The target was a nitroreductase domain-containing protein from Candidatus Marsarchaeota group 2.

Target sequence: MKAELILSTIASRRTTRFYLNTPVPKELVDKVLEAARSAPSAHNSQPWVFYLIETPAVRLKLVDEMVDEWDRAMRTDGRPRELIEKTKLKFTHRFSKAPVLIVACVNHGALYYERYADIHRKTLEGILGHHSLAAAIENMLLAAHALGLGSCWYSAPLFCSERVKKALDMKGELEPAALITMGYPSKREHKDKLLRPSEQVVIRV

Starting binder: GLTPQEREDLIAYLQRAGRPLAPLVGPADRARIEAFLADPQAFSEAELLDLDRMTSDYVAGDKSEDDGFFEHD

This is the structural model for those sequences.
């Protein structure tokens, strides 16, 4: 394995929010999803389901449901009208225009809740589901980058879970936790990423 | 040129983007958006693509904060 290649891929991956209209070949999308499926997971339980949104009507329904919930939430918070309209426009555009749109879910049915009698460990099992999904998503982002694609990971579904479930007719065991956009990047987004110094995040003991 | 399905998909998108865009732009652009929302089928392909460009340009130029609680970089 070429260490420089993988470490360079990890270090250079950045979020891309704006994409060319160029369609992404199905073969590349398949490779990205295969990378996600190769991630480690708690108990090797593989507690994920990915919805690849290919039907325009389904995409519009998903966007409508999410934006409607955010409009309602922002109005409840008393946010300024201009901010509400900008937010609705931004996400309507980003989720409608991305060539590839994926909803990533925790599959609670795959997790080991029945192993534990107490609520505390059952709560931890749910956290393990999200840890596992996050590993799969990071694999997805890195694979996309290695294939010349850009991507963005949104946690937005966590904030409108019932709306996402409704739009996609999800089973009760599935929890939508992430929305991934992907496509060939445009040149409009890059600036330097600031990292916290190592001594602030690495404790040597 | 757009296929008939592509035209309908574009109209559906522009109906959703146009509503929040209208109050954010100046009077002439707002009037065009409002005319579109009132009768989307009256717009030619060129006019639809112009509206699409207006939407994309606004989003690309918007400097409002990245609401990072949604995004993971």

Every structure and binding effect here was predicted by computation, and none was measured.

## Round 1: position 52

With methionine in place of the binder's Asp52, the design was expected to be a much weaker binder. The aspartate, on helix 3, had formed a salt bridge with target Lys97. Methionine cannot supply that charge, which may be why the variant could not be placed reliably on the target.

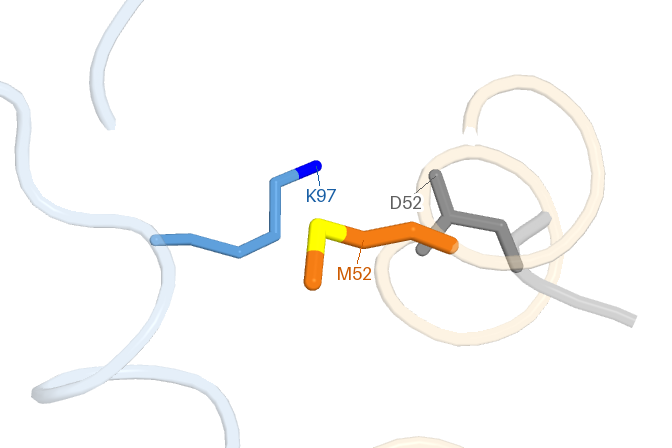
Methionine in place of Asp52 near Lys97, with the old side chain gray, the new one orange and the target blue. In every panel, a dashed line is a polar contact in that particular model; the text follows the consensus of the predictions, so the two can differ.

## Round 2: positions 16 and 65

Glutamate in place of Arg16, with phenylalanine in place of Glu65, gave what was expected to be a far weaker binder. Arg16, on helix 1, had touched target Leu60 and paired with Asp64, while the loop residue Glu65 only grazed Lys90. The new binding mode was uncertain. Repulsion from Asp64 was plausible, though neither swap was tried alone.

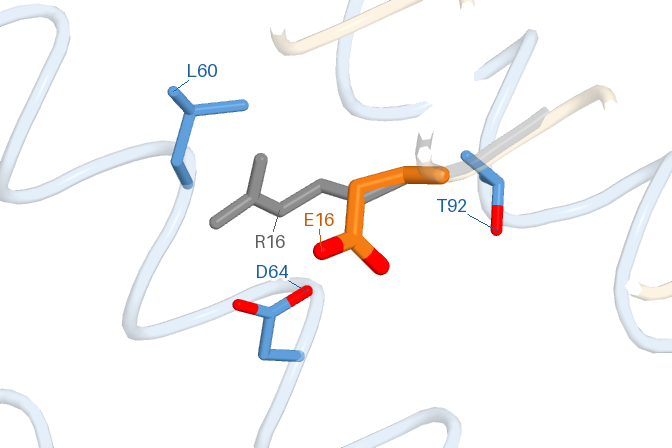
Glutamate in place of Arg16, overlaid on the earlier pose near target Leu60, Asp64 and Thr92.

## Round 3: position 69

Tyrosine in place of Phe69 left the expected binding about the same. In the binder's tail loop, phenylalanine had only brushed target Ser155, and tyrosine kept no lasting contact, so the added hydroxyl apparently found no partner.

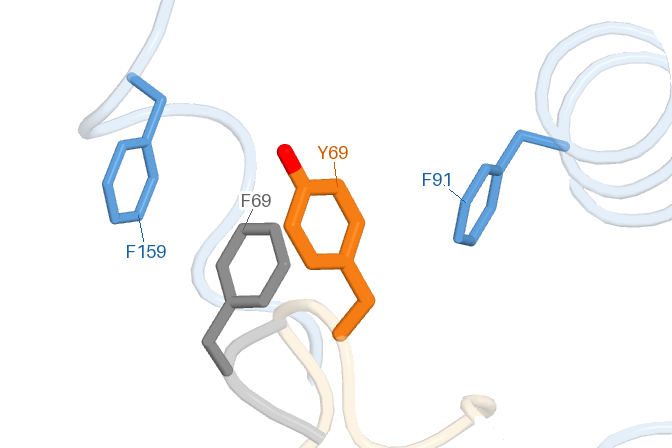
Tyrosine in place of Phe69, with target Phe91 and Phe159.

## Round 4: position 55

With valine in place of Thr55, we had a design expected to be a stronger binder, and it became the parent sequence. Both side chains reached only lightly from helix 3 toward target Leu89 and His93, so new contacts did not explain the gain. Trading a hydroxyl for a methyl may have suited the leucine's greasy surface, or favored the helix.

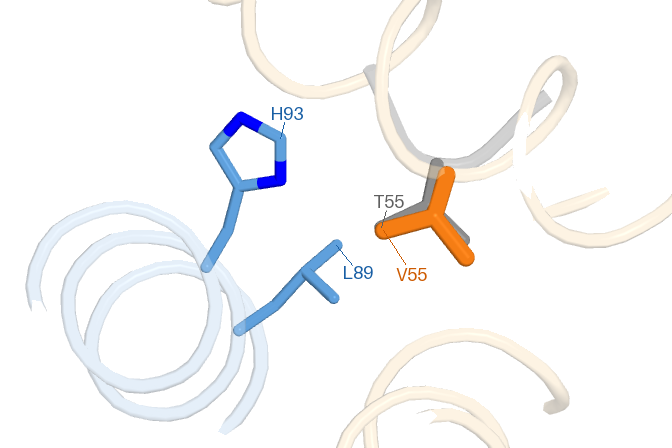
Valine in place of Thr55, beside target Leu89 and His93.

## Round 5: positions 20 and 69

Next came glutamine in place of Pro20 and tyrosine in place of Phe69, with little change in expected binding. On helix 1, glutamine kept target Lys88 and Leu89, left Glu85 and hydrogen-bonded to Thr92. In this parent's model, Phe69 lay deep among target residues including Trp70, Phe91 and Phe95, whereas tyrosine only skimmed Phe91. Losing so much contact at no net cost suggested that the buried placement was uncertain.

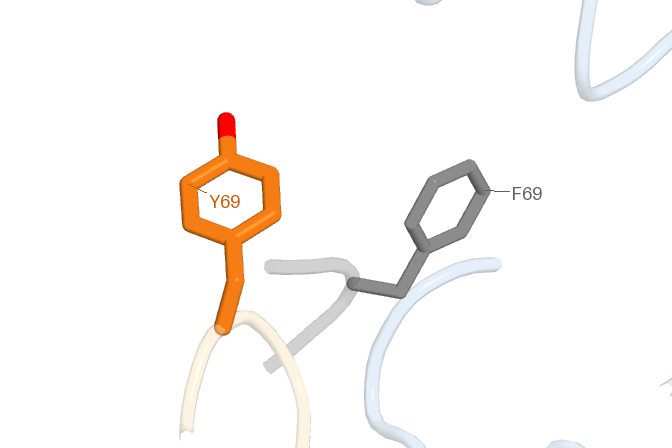
Tyrosine in place of Phe69, with the old binder overlaid on the new pose and no target residue near enough to draw.

## Round 6: positions 24 and 69

A design with valine in place of Leu24 and tryptophan in place of Phe69 was expected to be a weaker binder. Leucine had stretched from helix 1 to target Glu85 and Lys86, but the shorter valine reached only Lys86. Tryptophan left the aromatic pocket and settled against nothing else. Either loss could have mattered.

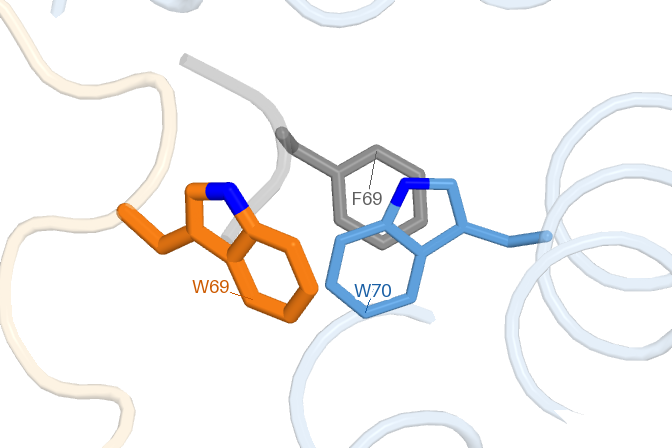
Tryptophan in place of Phe69 near target Trp70, with the old binder overlaid on the new pose.

## Round 7: positions 13 and 21

We then had phenylalanine in place of Tyr13 and arginine in place of Leu21, and a much weaker binder was expected. Phenylalanine still lay against target Thr92, His93, Ser96 and Lys97, but lacked the hydroxyl that had bonded to His93, which the binder's Ser56 now engaged. Arginine kept Leu21's contact with target Leu89, perhaps at the price of putting charge against a hydrophobic side chain.

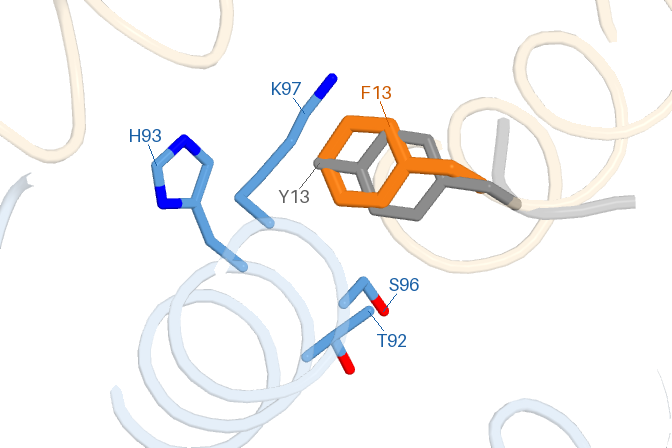
Phenylalanine in place of Tyr13, with target Thr92, His93, Ser96 and Lys97.

## Round 8: positions 24 and 59

Arginine in place of Leu24, plus glutamine in place of Val59, was expected to make a far weaker binder. Leu24 had rested against target Glu85 and Lys86, and Val59, on helix 3, against Leu89, Lys90 and His93. No dependable complex emerged, possibly because polar groups had replaced nonpolar contacts on both helices.

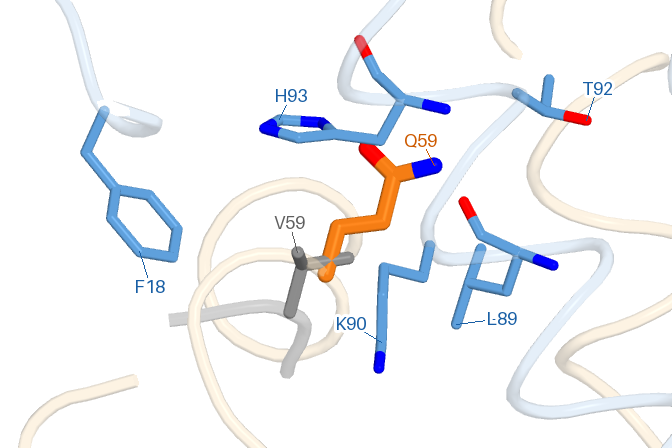
Glutamine in place of Val59, overlaid on the earlier pose near target Leu89, Lys90 and His93.

## Round 9: positions 13 and 73

With methionine in place of Tyr13 and asparagine in place of Asp73, the expectation was a weaker binder. Methionine gave up the ring's broad contact and its bond to target His93. At the tail's end, neutral asparagine hydrogen-bonded to target Thr15 and Arg17, but the salt bridge to Arg14 and the backbone bond to Lys193 were gone. The cost could have come from either site.

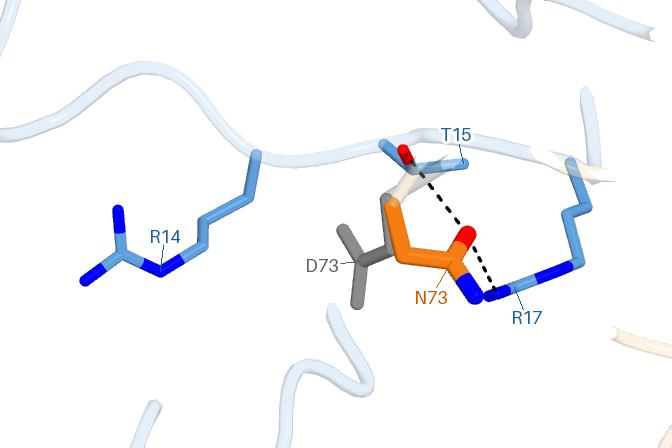
Asparagine in place of Asp73, with target Arg14, Thr15 and Arg17.

## Round 10: positions 24 and 72

Histidine in place of Leu24 and phenylalanine in place of His72 produced a design expected to be a much weaker binder. The new histidine touched target Glu82 and Lys86 but lost Glu85. In the tail, phenylalanine preserved the backbone bonds to target Thr15 and Trp153, yet could not hydrogen-bond to Ser155 through its side chain. These modest shifts did not fully explain so large a drop.

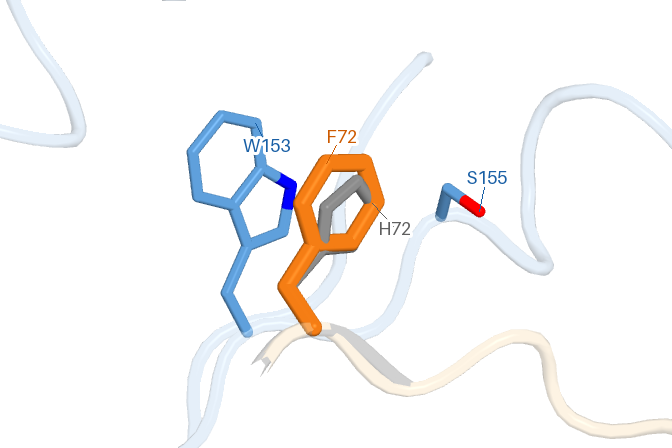
Phenylalanine in place of His72, beside target Trp153 and Ser155.

## Round 11: position 12

Aspartate in place of Ala12 was expected to yield a weaker binder. Alanine, on helix 1, had just reached target Leu60, while aspartate pressed against it. The extra contact probably hurt because a carboxylate beside a leucine loses water without gaining a partner.

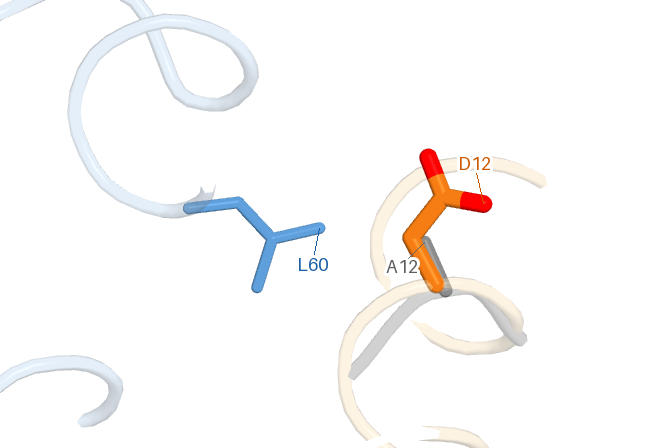
Aspartate in place of Ala12, next to target Leu60.

## Round 12: positions 16 and 20

Now take leucine in place of Arg16 and glutamine in place of Pro20. This design was expected to be a stronger binder and became the parent sequence, retaining Val55. Leucine surrendered the salt bridge but still touched target Leu60 and Asp64, and added Thr92. Glutamine again hydrogen-bonded to Thr92. Since glutamine had brought no net gain in round 5, leucine's nonpolar fit may have been the difference, though it was never tested alone.

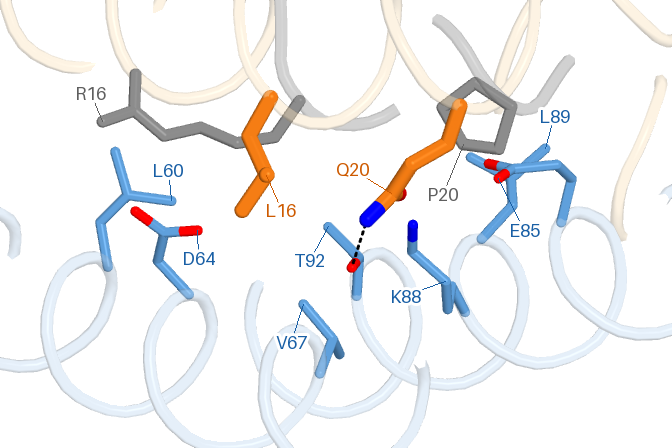
Leucine in place of Arg16 and glutamine in place of Pro20, with target residues including Leu60, Asp64, Leu89 and Thr92.

## Round 13: position 69

On this parent sequence, tyrosine in place of Phe69 was expected to be neither a stronger nor a weaker binder. A faint contact with target Ser155 became a faint one with Phe91, so neither ring seemed to contribute much.

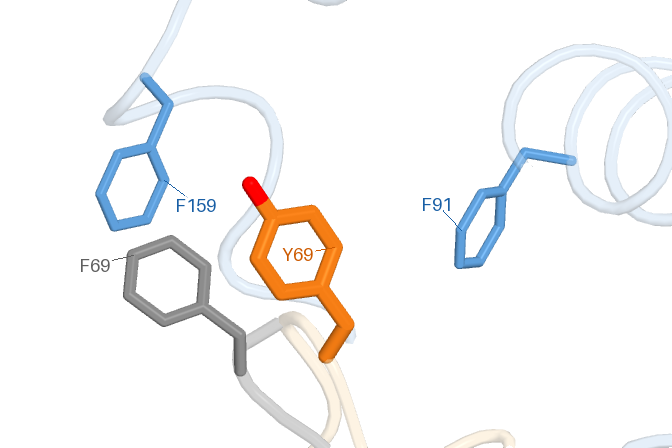
Tyrosine in place of Phe69, near target Phe91 and Phe159.

## Round 14: positions 69 and 71

Tyrosine in place of Phe69, together with leucine in place of Glu71, left expected binding essentially unchanged. Tyrosine found no stable partner. Leucine kept the glutamate's contacts with target Arg17, Cys152 and Tyr154 while losing the salt bridges to Arg17 and Arg94, so those charge pairs appeared dispensable.

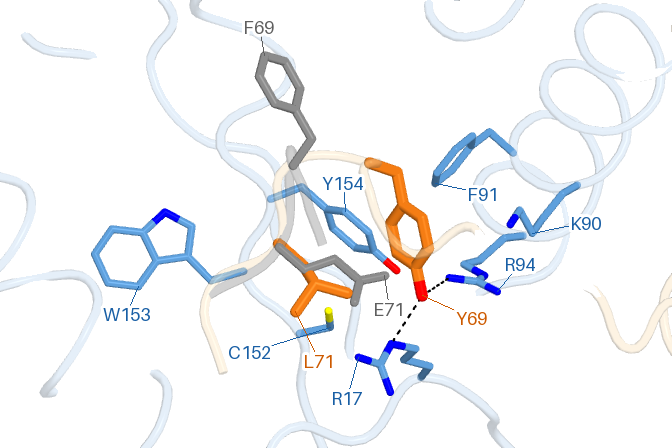
Leucine in place of Glu71 and tyrosine in place of Phe69, with target residues including Arg17, Arg94, Cys152 and Tyr154.

## Round 15: positions 20 and 71

With methionine in place of Gln20 and isoleucine in place of Glu71, a comparable binder was expected. Methionine lost the hydrogen bond to target Thr92 but reached Val67. Isoleucine traded the glutamate's contacts for packing and a backbone bond with target Trp153, and the backbone bond to Ser155 shifted from the binder's Phe70 to Phe69. Gains and losses may have balanced.

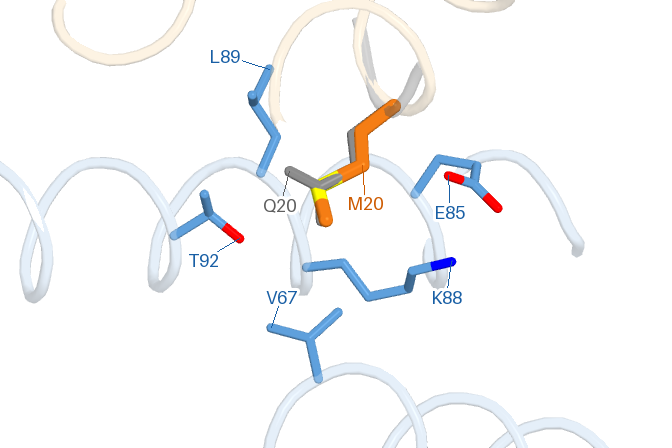
Methionine in place of Gln20, with target Val67, Glu85, Lys88, Leu89 and Thr92.

## Round 16: positions 17 and 66

Phenylalanine in place of Ala17 and asparagine in place of Asp66 gave a design expected to be a far weaker binder. The alanine had sat lightly against target Leu89 and Thr92, and the loop's Asp66 had formed a salt bridge with target Arg17. The variant's position could not be established. Crowding by the ring, loss of the charge, or both could have been responsible.

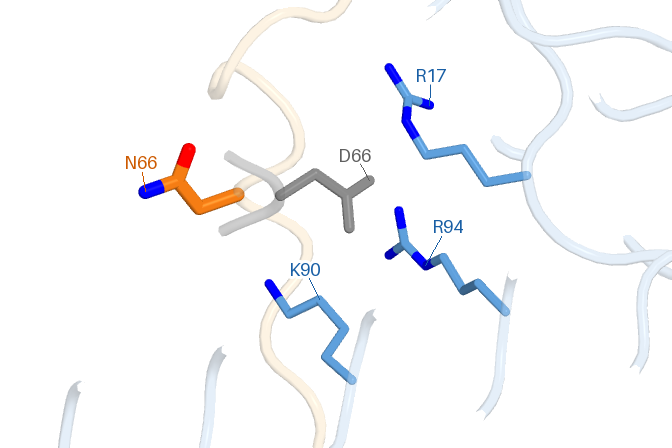
Asparagine in place of Asp66, with target Arg17, Lys90 and Arg94.

## Round 17: position 17

Tyrosine in place of Ala17, on its own, was expected to make a much weaker binder. It touched target Leu89, Thr92 and His93 more extensively than alanine had, while the binder's Pro23 lost Glu85. The ring may have wedged helix 1 away from the target, which would also fit the phenylalanine result.

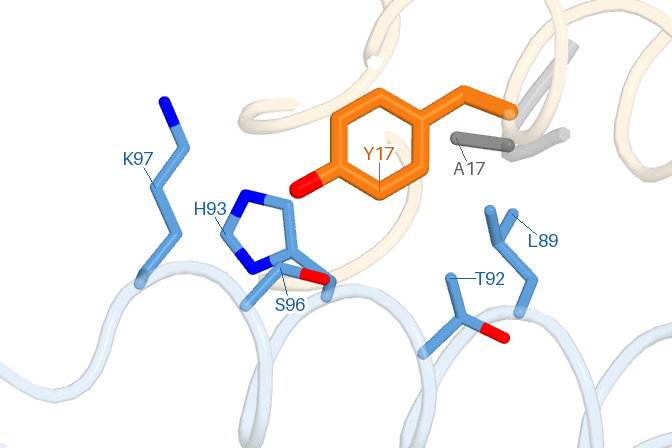
Tyrosine in place of Ala17, with target residues including Leu89, Thr92 and His93.

## What the predictions favored

The best design came from round 12 and carried Leu16, Gln20 and Val55. It was expected to be a far stronger binder than the starting design, and its interface was modelled with confidence.

Final binder: GLTPQEREDLIAYLQLAGRQLAPLVGPADRARIEAFLADPQAFSEAELLDLDRMVSDYVAGDKSEDDGFFEHD

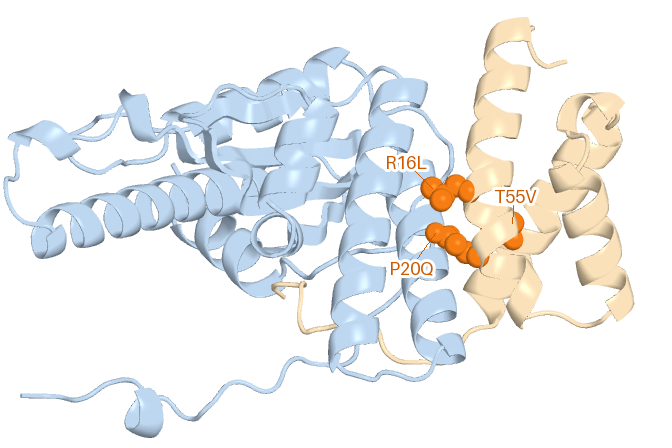
The final complex, with the target pale blue, the binder pale orange and the changed side chains as orange spheres.

Against the target's helices, around Leu60, Leu89, Thr92 and His93, the predictions favored modest nonpolar side chains at binder positions 16 and 55, small alanines at 12 and 17, and an acid at 52 facing Lys97. Position 20 accepted glutamine or methionine. They also supported keeping Tyr13, Leu21, Leu24 and Val59, although these were only changed in pairs.

The binder's tail held on through backbone bonds from Phe70 and His72 to target Ser155 and Trp153, with Asp66 and Asp73 meeting target Arg17 and Arg14. Paired swaps argued for keeping His72 and those acids, while position 69 tolerated tyrosine and 71 tolerated leucine or isoleucine. Above all, the predictions argued against an acid beside target Leu60, a ring at binder position 17, and leaving target Lys97 without its acidic partner.